# Tuning a minibinder against a Leptospira protein

The target is a putative bacterial sensory transduction regulator from Leptospira ryugenii: MKRDVRFSFHMKRFLLISLLLSFAYLPLLPEPNKPNPPQAPSAAILTKIDQAELKKLLKESQIEIVEESENFLVLQLRDYRAALFLPTEYSLQFYSSFTSAKPRAELVNRWNQKMRYSRAYTDEEGRIILESDLDLTGGVTRENIKDFFKKFQLLLGQFSSSLTLQD

The starting minibinder has 83 residues: SPYGFTKKEVAELDAERKKLNKEAKKLQKERKELLKEVNGDPDDDNAELNQKVFDIMMDTFAFFAAHMAYIQDFEARAAAHAQ

The binder's two helices lie against a hydrophobic target helix (Leu16, Leu19, Leu20, Phe23), with basic Lys12 and Arg13 near one end and a proline-rich loop (Leu26 to Asn36) beyond the other. All structures and outcomes here are computed predictions, untested by experiment.

## 1. N39D+F54M+A65M

Binder Asn39 hydrogen-bonds to target Arg13, Phe54 grazes Phe7, and Ala65 has no stable partner. Predicted verdict: neutral, so the starting design stays. Asp39 forms a salt bridge with Arg13, Met54 meets Leu165, and Met65 reaches Tyr117, Lys151 and Leu155, all without net benefit.

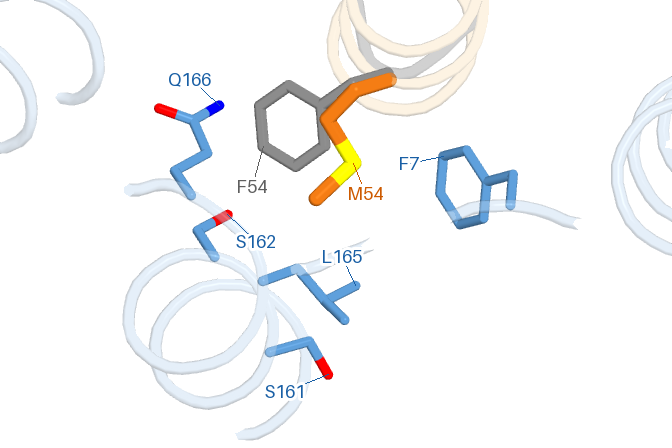
F54M overlaid on the new pose near target Phe7 and Leu165, with the old side chain gray, the new orange and the target blue. In every panel, a dashed line is a polar contact in that particular model; the description keeps to bonds found in a majority of the models.

## 2. N21L

Binder Asn21 brushes target Leu29. For this mutant, predicted binding strength shrinks. Leu21 settles against Leu29, but binder Arg31, Thr60 and Phe64 lose contacts along the target helix, which may outweigh gains elsewhere.

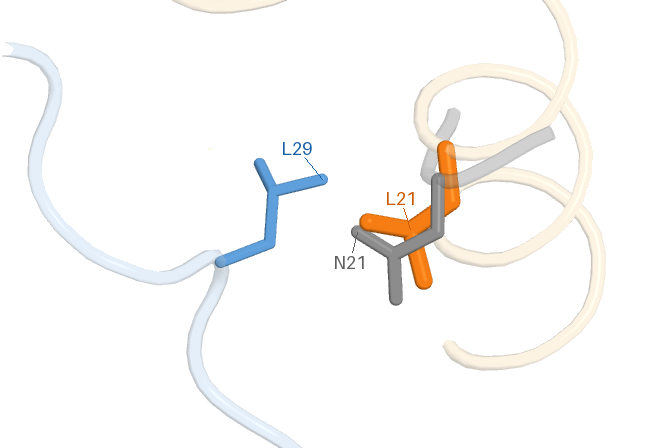
N21L beside target Leu29.

## 3. A24G+M57I+Y70F

Binder Ala24 grazes target Phe23, Met57 touches Leu15, and Tyr70 rests on Leu29 and Pro30, hydrogen-bonding to the latter's backbone. The computed outcome is a large loss of binding, with no reliable pose. Phenylalanine lacks tyrosine's hydroxyl and glycine can destabilize a helix, so several causes are plausible.

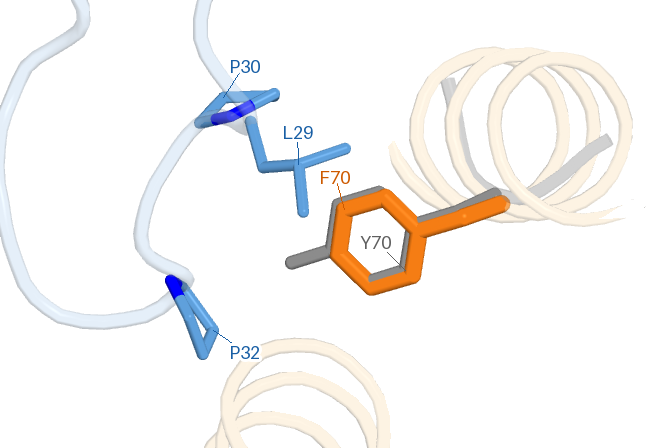
Y70F overlaid on the earlier pose, near target Leu29 and Pro30.

## 4. V10I+D14M+N21F

Binder Val10 sits against target Pro32, Asp14 skims it, and Asn21 brushes Leu29. Against the best design so far, this mutant is predicted to bind more weakly. Its placement is uncertain; the larger side chains may crowd the target loop.

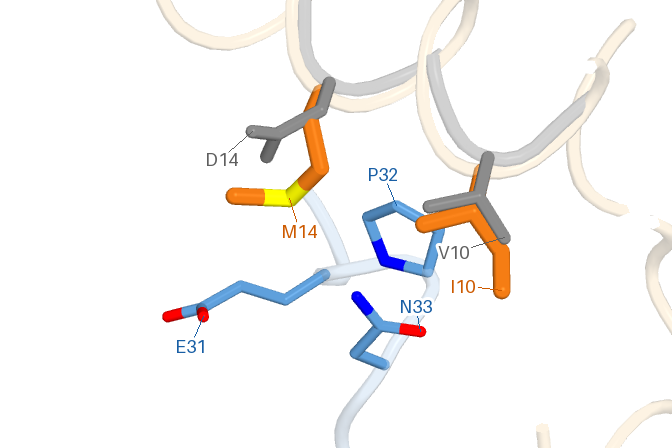
V10I+D14M overlaid on the earlier pose, near target Glu31, Pro32 and Asn33.

## 5. L35V+F63R+F64L

Binder Leu35 touches target Arg13 and Leu16. Phe63 and Phe64 both meet target Phe23, with Phe64 also covering Ser22 and Leu26. This mutant is expected to be far looser, and has no dependable pose. A charged arginine beside hydrophobic Phe23 is one suspect.

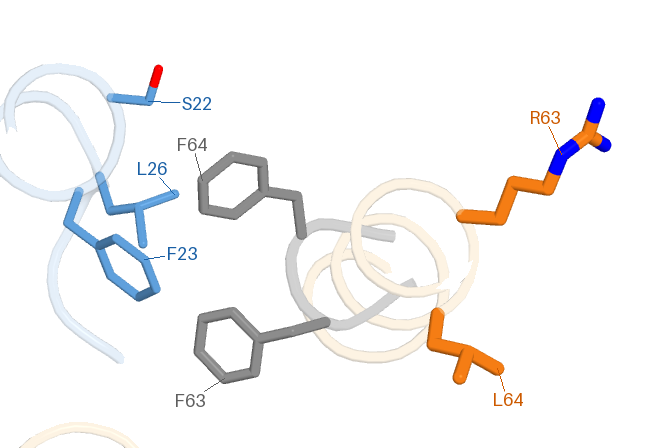
F63R+F64L overlaid on the earlier pose, near target Ser22, Phe23 and Leu26.

## 6. P2L+R17E+I56G

Binder Pro2 lies along target Asn33 to Pro35, Arg17 touches Leu29 and Glu31, and Ile56 grazes Leu16 and Leu19. Predicted verdict: a large loss, with no clear binding mode. Glu17 might repel target Glu31, and Gly56 might loosen the binder's second helix.

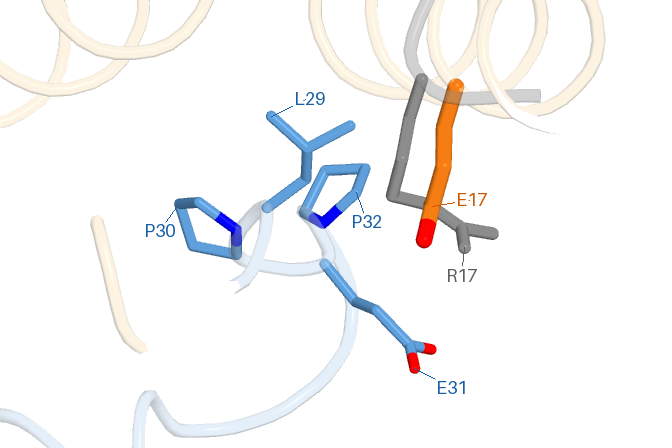
R17E overlaid on the earlier pose, near target Leu29 and Glu31.

## 7. Q72E

Binder Gln72 makes no lasting target contact. With this replacement, predicted binding strength persists, and the starting design stays. Glu72 finds no partner either, which probably explains the indifference.

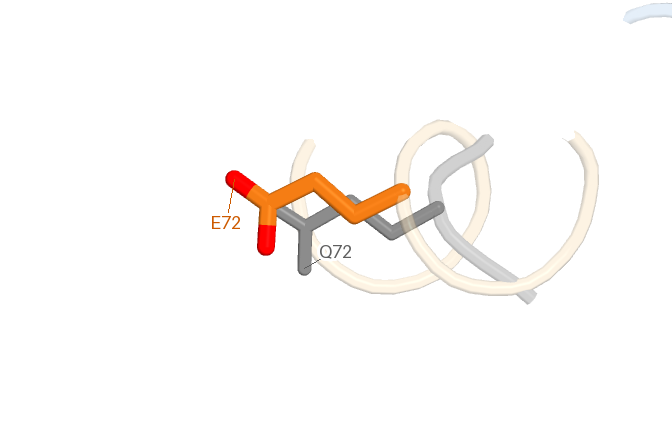
Q72E, with no target residue close enough to draw.

## 8. A24Q+R31Q+A47E

Binder Ala24 grazes target Phe23, and Ala47 has no stable partner. Arg31 lies across target Leu16, Leu19 and Leu20, hydrogen-bonding to Leu16's backbone. The computed outcome is a gain in binding, and all three replacements carry forward.

Gln24 and Gln31 both meet target Phe23, Gln31 retains Leu20, and Glu47 touches Lys2. Neutral glutamine may suit this greasy surface better than arginine while reaching further than alanine, though the credit belongs to the group.

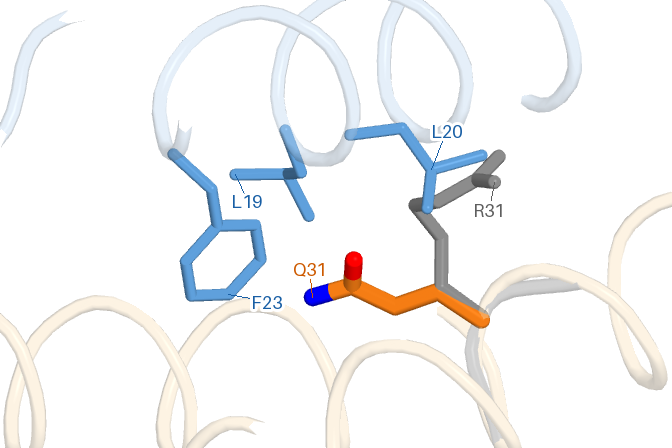
R31Q overlaid on the new pose, near target Leu19, Leu20 and Phe23.

## 9. F54M

Binder Phe54 now touches target Val5, Phe7, Arg110 and Gln166. The mutant and the best design so far are predicted to bind alike, so Phe54 stays. Met54 keeps Phe7 and Gln166, suggesting that either large hydrophobic residue serves.

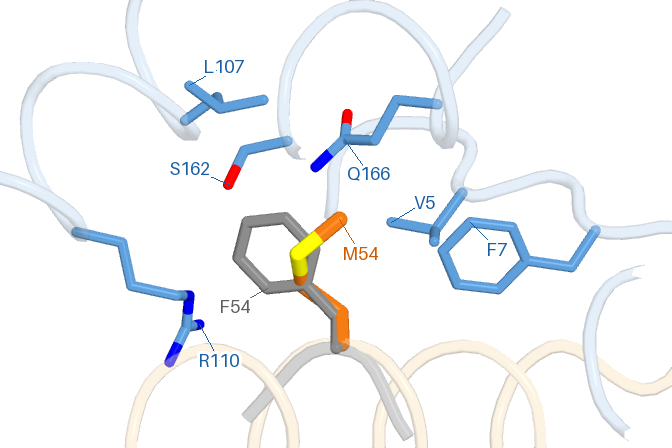
F54M near target Val5, Phe7, Arg110 and Gln166.

## 10. F74V

Binder Phe74 rests on target Pro30, Glu31 and Pro32. The prediction flags this mutant as probably tighter, and it carries forward.

Val74 itself holds no stable contact. However, binder Arg17 gains target Pro30, and Asn21 gains Leu28 and a hydrogen bond to Leu29's backbone, while the binder's N-terminus loses contacts. Removing the ring may let the target loop settle against the first helix.

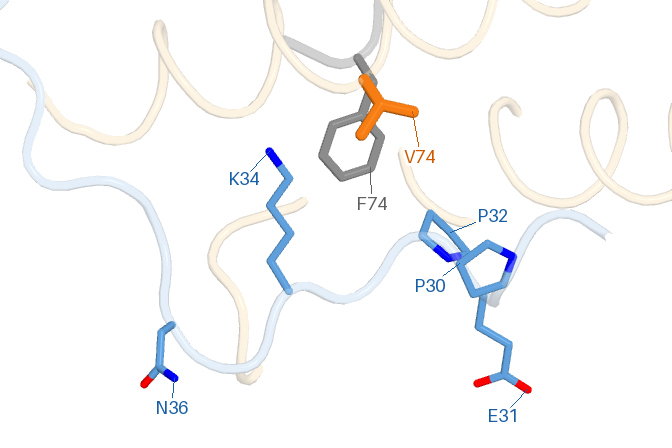
F74V near target Pro30, Glu31 and Pro32.

## 11. L35Y+F64H+A76L

Binder Leu35 touches target Arg13, Leu16 and Ile17; Phe64 covers Ser22, Phe23 and Leu26; Ala76 skims Asn144. Predicted verdict: neutral, so nothing is kept. Tyr35 retains the same partners, His64 hydrogen-bonds to Ser22 but loses Leu26, and Leu76 meets Glu143 and Asn144. Gains and losses may cancel.

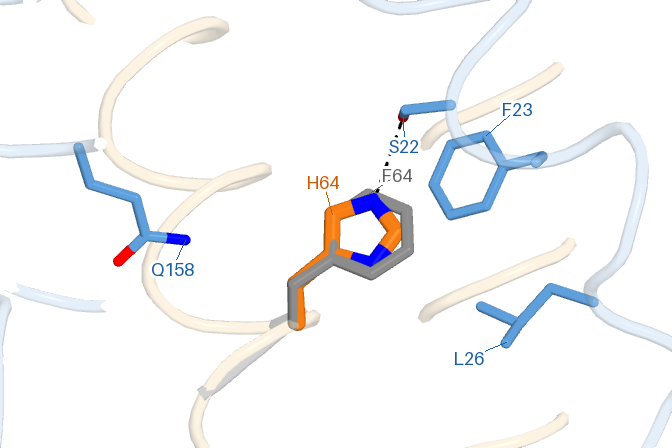
F64H near target Ser22, Phe23 and Leu26.

## 12. A65M

Binder Ala65 now lightly touches target Met115, Tyr117, Leu154, Leu155 and Gln158. Predicted binding strength shrinks sharply, leaving no reliable pose. Methionine may overfill this space. It is tolerated in mutant 1, so the available room probably depends on the surrounding sequence and pose.

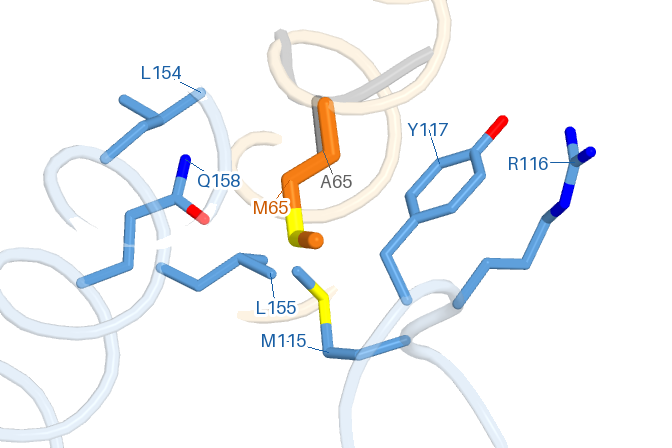
A65M overlaid on the earlier pose, near target Met115, Tyr117 and Leu155.

## 13. L34I+M58G+V74A

Binder Leu34 touches target Leu16, Met58 lies against Trp111 and Lys114, and Val74 has no regular partner. The computed outcome is a large loss of binding, with uncertain placement. Gly58 is a plausible cause, since it removes a contacting side chain and favors helices poorly.

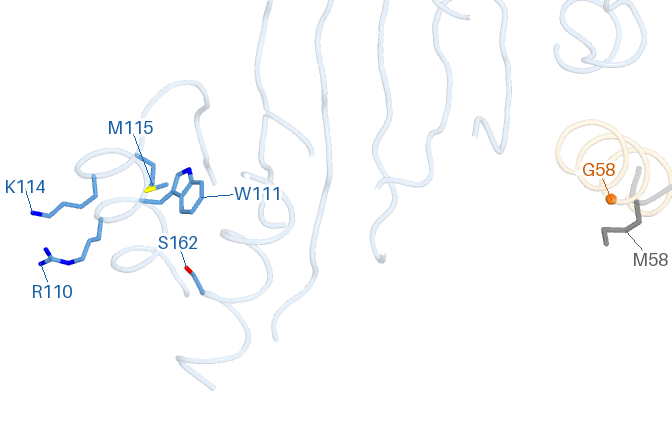
M58G near target Trp111 and Lys114.

## 14. D14E+D55E+F64M

Binder Asp14 skims target Pro32, Asp55 forms a salt bridge with Arg110, and Phe64 covers Ser22, Phe23 and Leu26. Modelled binding matches the best design so far, which stays. Glu55 pairs with both Arg110 and Lys114, perhaps offset by Glu14 approaching like-charged Glu31 and Met64 making only glancing contacts.

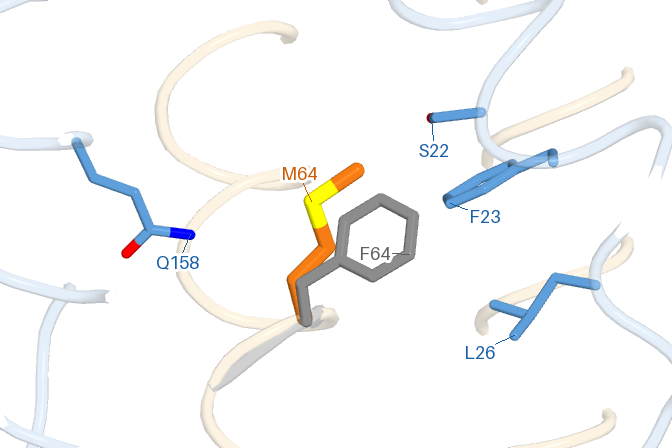
F64M near target Ser22, Phe23 and Gln158.

## 15. N21L+N39D+F64L

Binder Asn21 touches target Leu28 and Leu29, hydrogen-bonding to the latter's backbone. Asn39 grazes target Phe9 and Arg13, and Phe64 covers Ser22, Phe23 and Leu26. This mutant is expected to be tighter, and all three replacements carry forward.

Leu21 rests on Leu29, Asp39 forms a salt bridge with Arg13, and Leu64 keeps Leu26. Binder Arg17 also pairs with target Glu31. Each replacement appears earlier in a neutral or losing mutant, so the charge pairing and leucine packing may help only together or in this background.

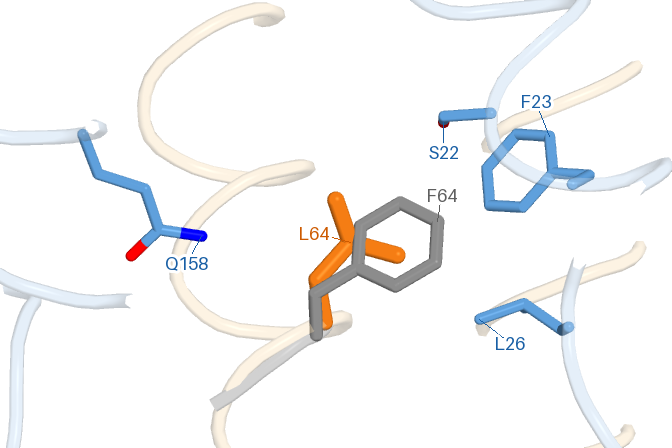
F64L near target Ser22, Phe23 and Leu26.

## 16. E47Y

Binder Glu47 brushes target Arg3. Predicted verdict: neutral, so Glu47 stays. Tyr47 lies against target Arg3 and Asp4, while binder Met57 loses Leu19. Extra contact at this edge may be worth little.

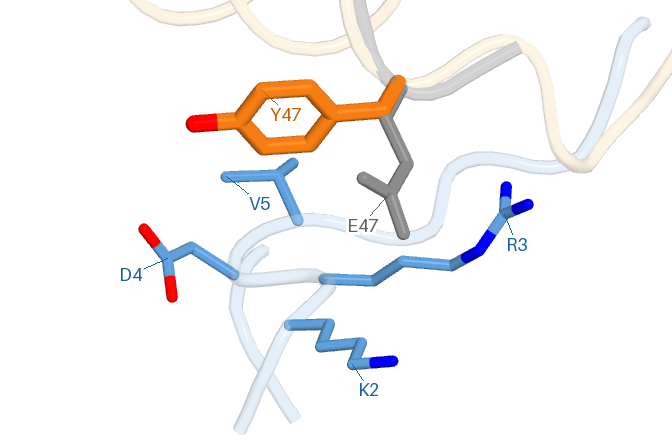
E47Y near target Arg3 and Asp4.

## 17. Q24G+L35Y+F61M

Binder Gln24 touches target Phe23, Leu35 meets Arg13 and Leu16, and Phe61 rests on Met115 and Gln158, its backbone hydrogen-bonding to the latter. Predicted binding strength falls steeply.

Tyr35 adds a hydrogen bond to Arg13, but Gly24 nearly loses Phe23 and Met61 holds no partner. Since mutant 11 tolerates Tyr35, the other two replacements are likelier causes.

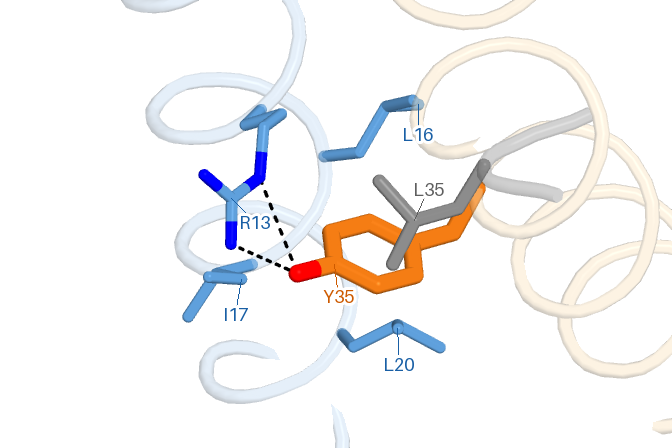
L35Y near target Arg13, Leu16 and Ile17.

## What this target wants

The overall best is mutant 15, carrying N21L+A24Q+R31Q+N39D+A47E+F64L+F74V and predicted to bind far better than the start: SPYGFTKKEVAELDAERKKLLKEQKKLQKEQKELLKEVDGDPDDDNEELNQKVFDIMMDTFAFLAAHMAYIQDVEARAAAHAQ

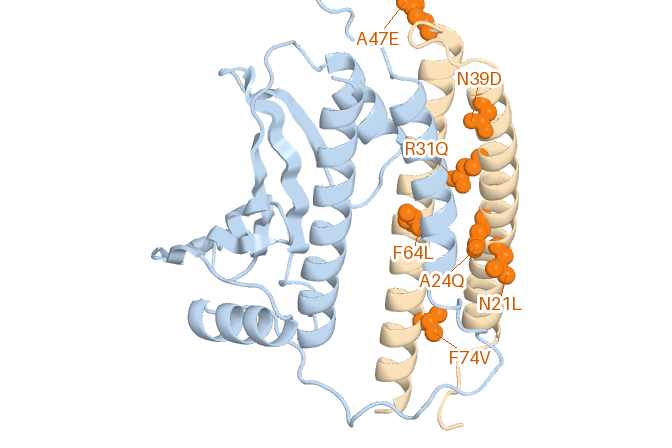
The final complex, with the target pale blue, the binder pale orange and changed side chains as orange spheres.

The predictions favor uncharged cover for the target's hydrophobic helix: binder Gln24, Gln31 and Phe63 around Phe23, Leu34 and Leu35 on Leu16, and Met57 on Leu15 and Leu19. Along the target loop, they favor binder Leu21, Leu64 and a compact Val74, with His67 and Tyr70 hydrogen-bonding to the backbone. Large hydrophobic residues, binder Met58 and Phe61, cover a second patch at target Trp111 and Met115. Complementary charges border these surfaces, with binder Arg17, Asp39 and Asp55 facing target Glu31, Arg13 and Arg110.

The predictions disfavor added bulk at binder position 65 once that patch sits close. They also argue against glycine within the helices, arginine at 63 and glutamate at 17, though those warnings come only from combined replacements.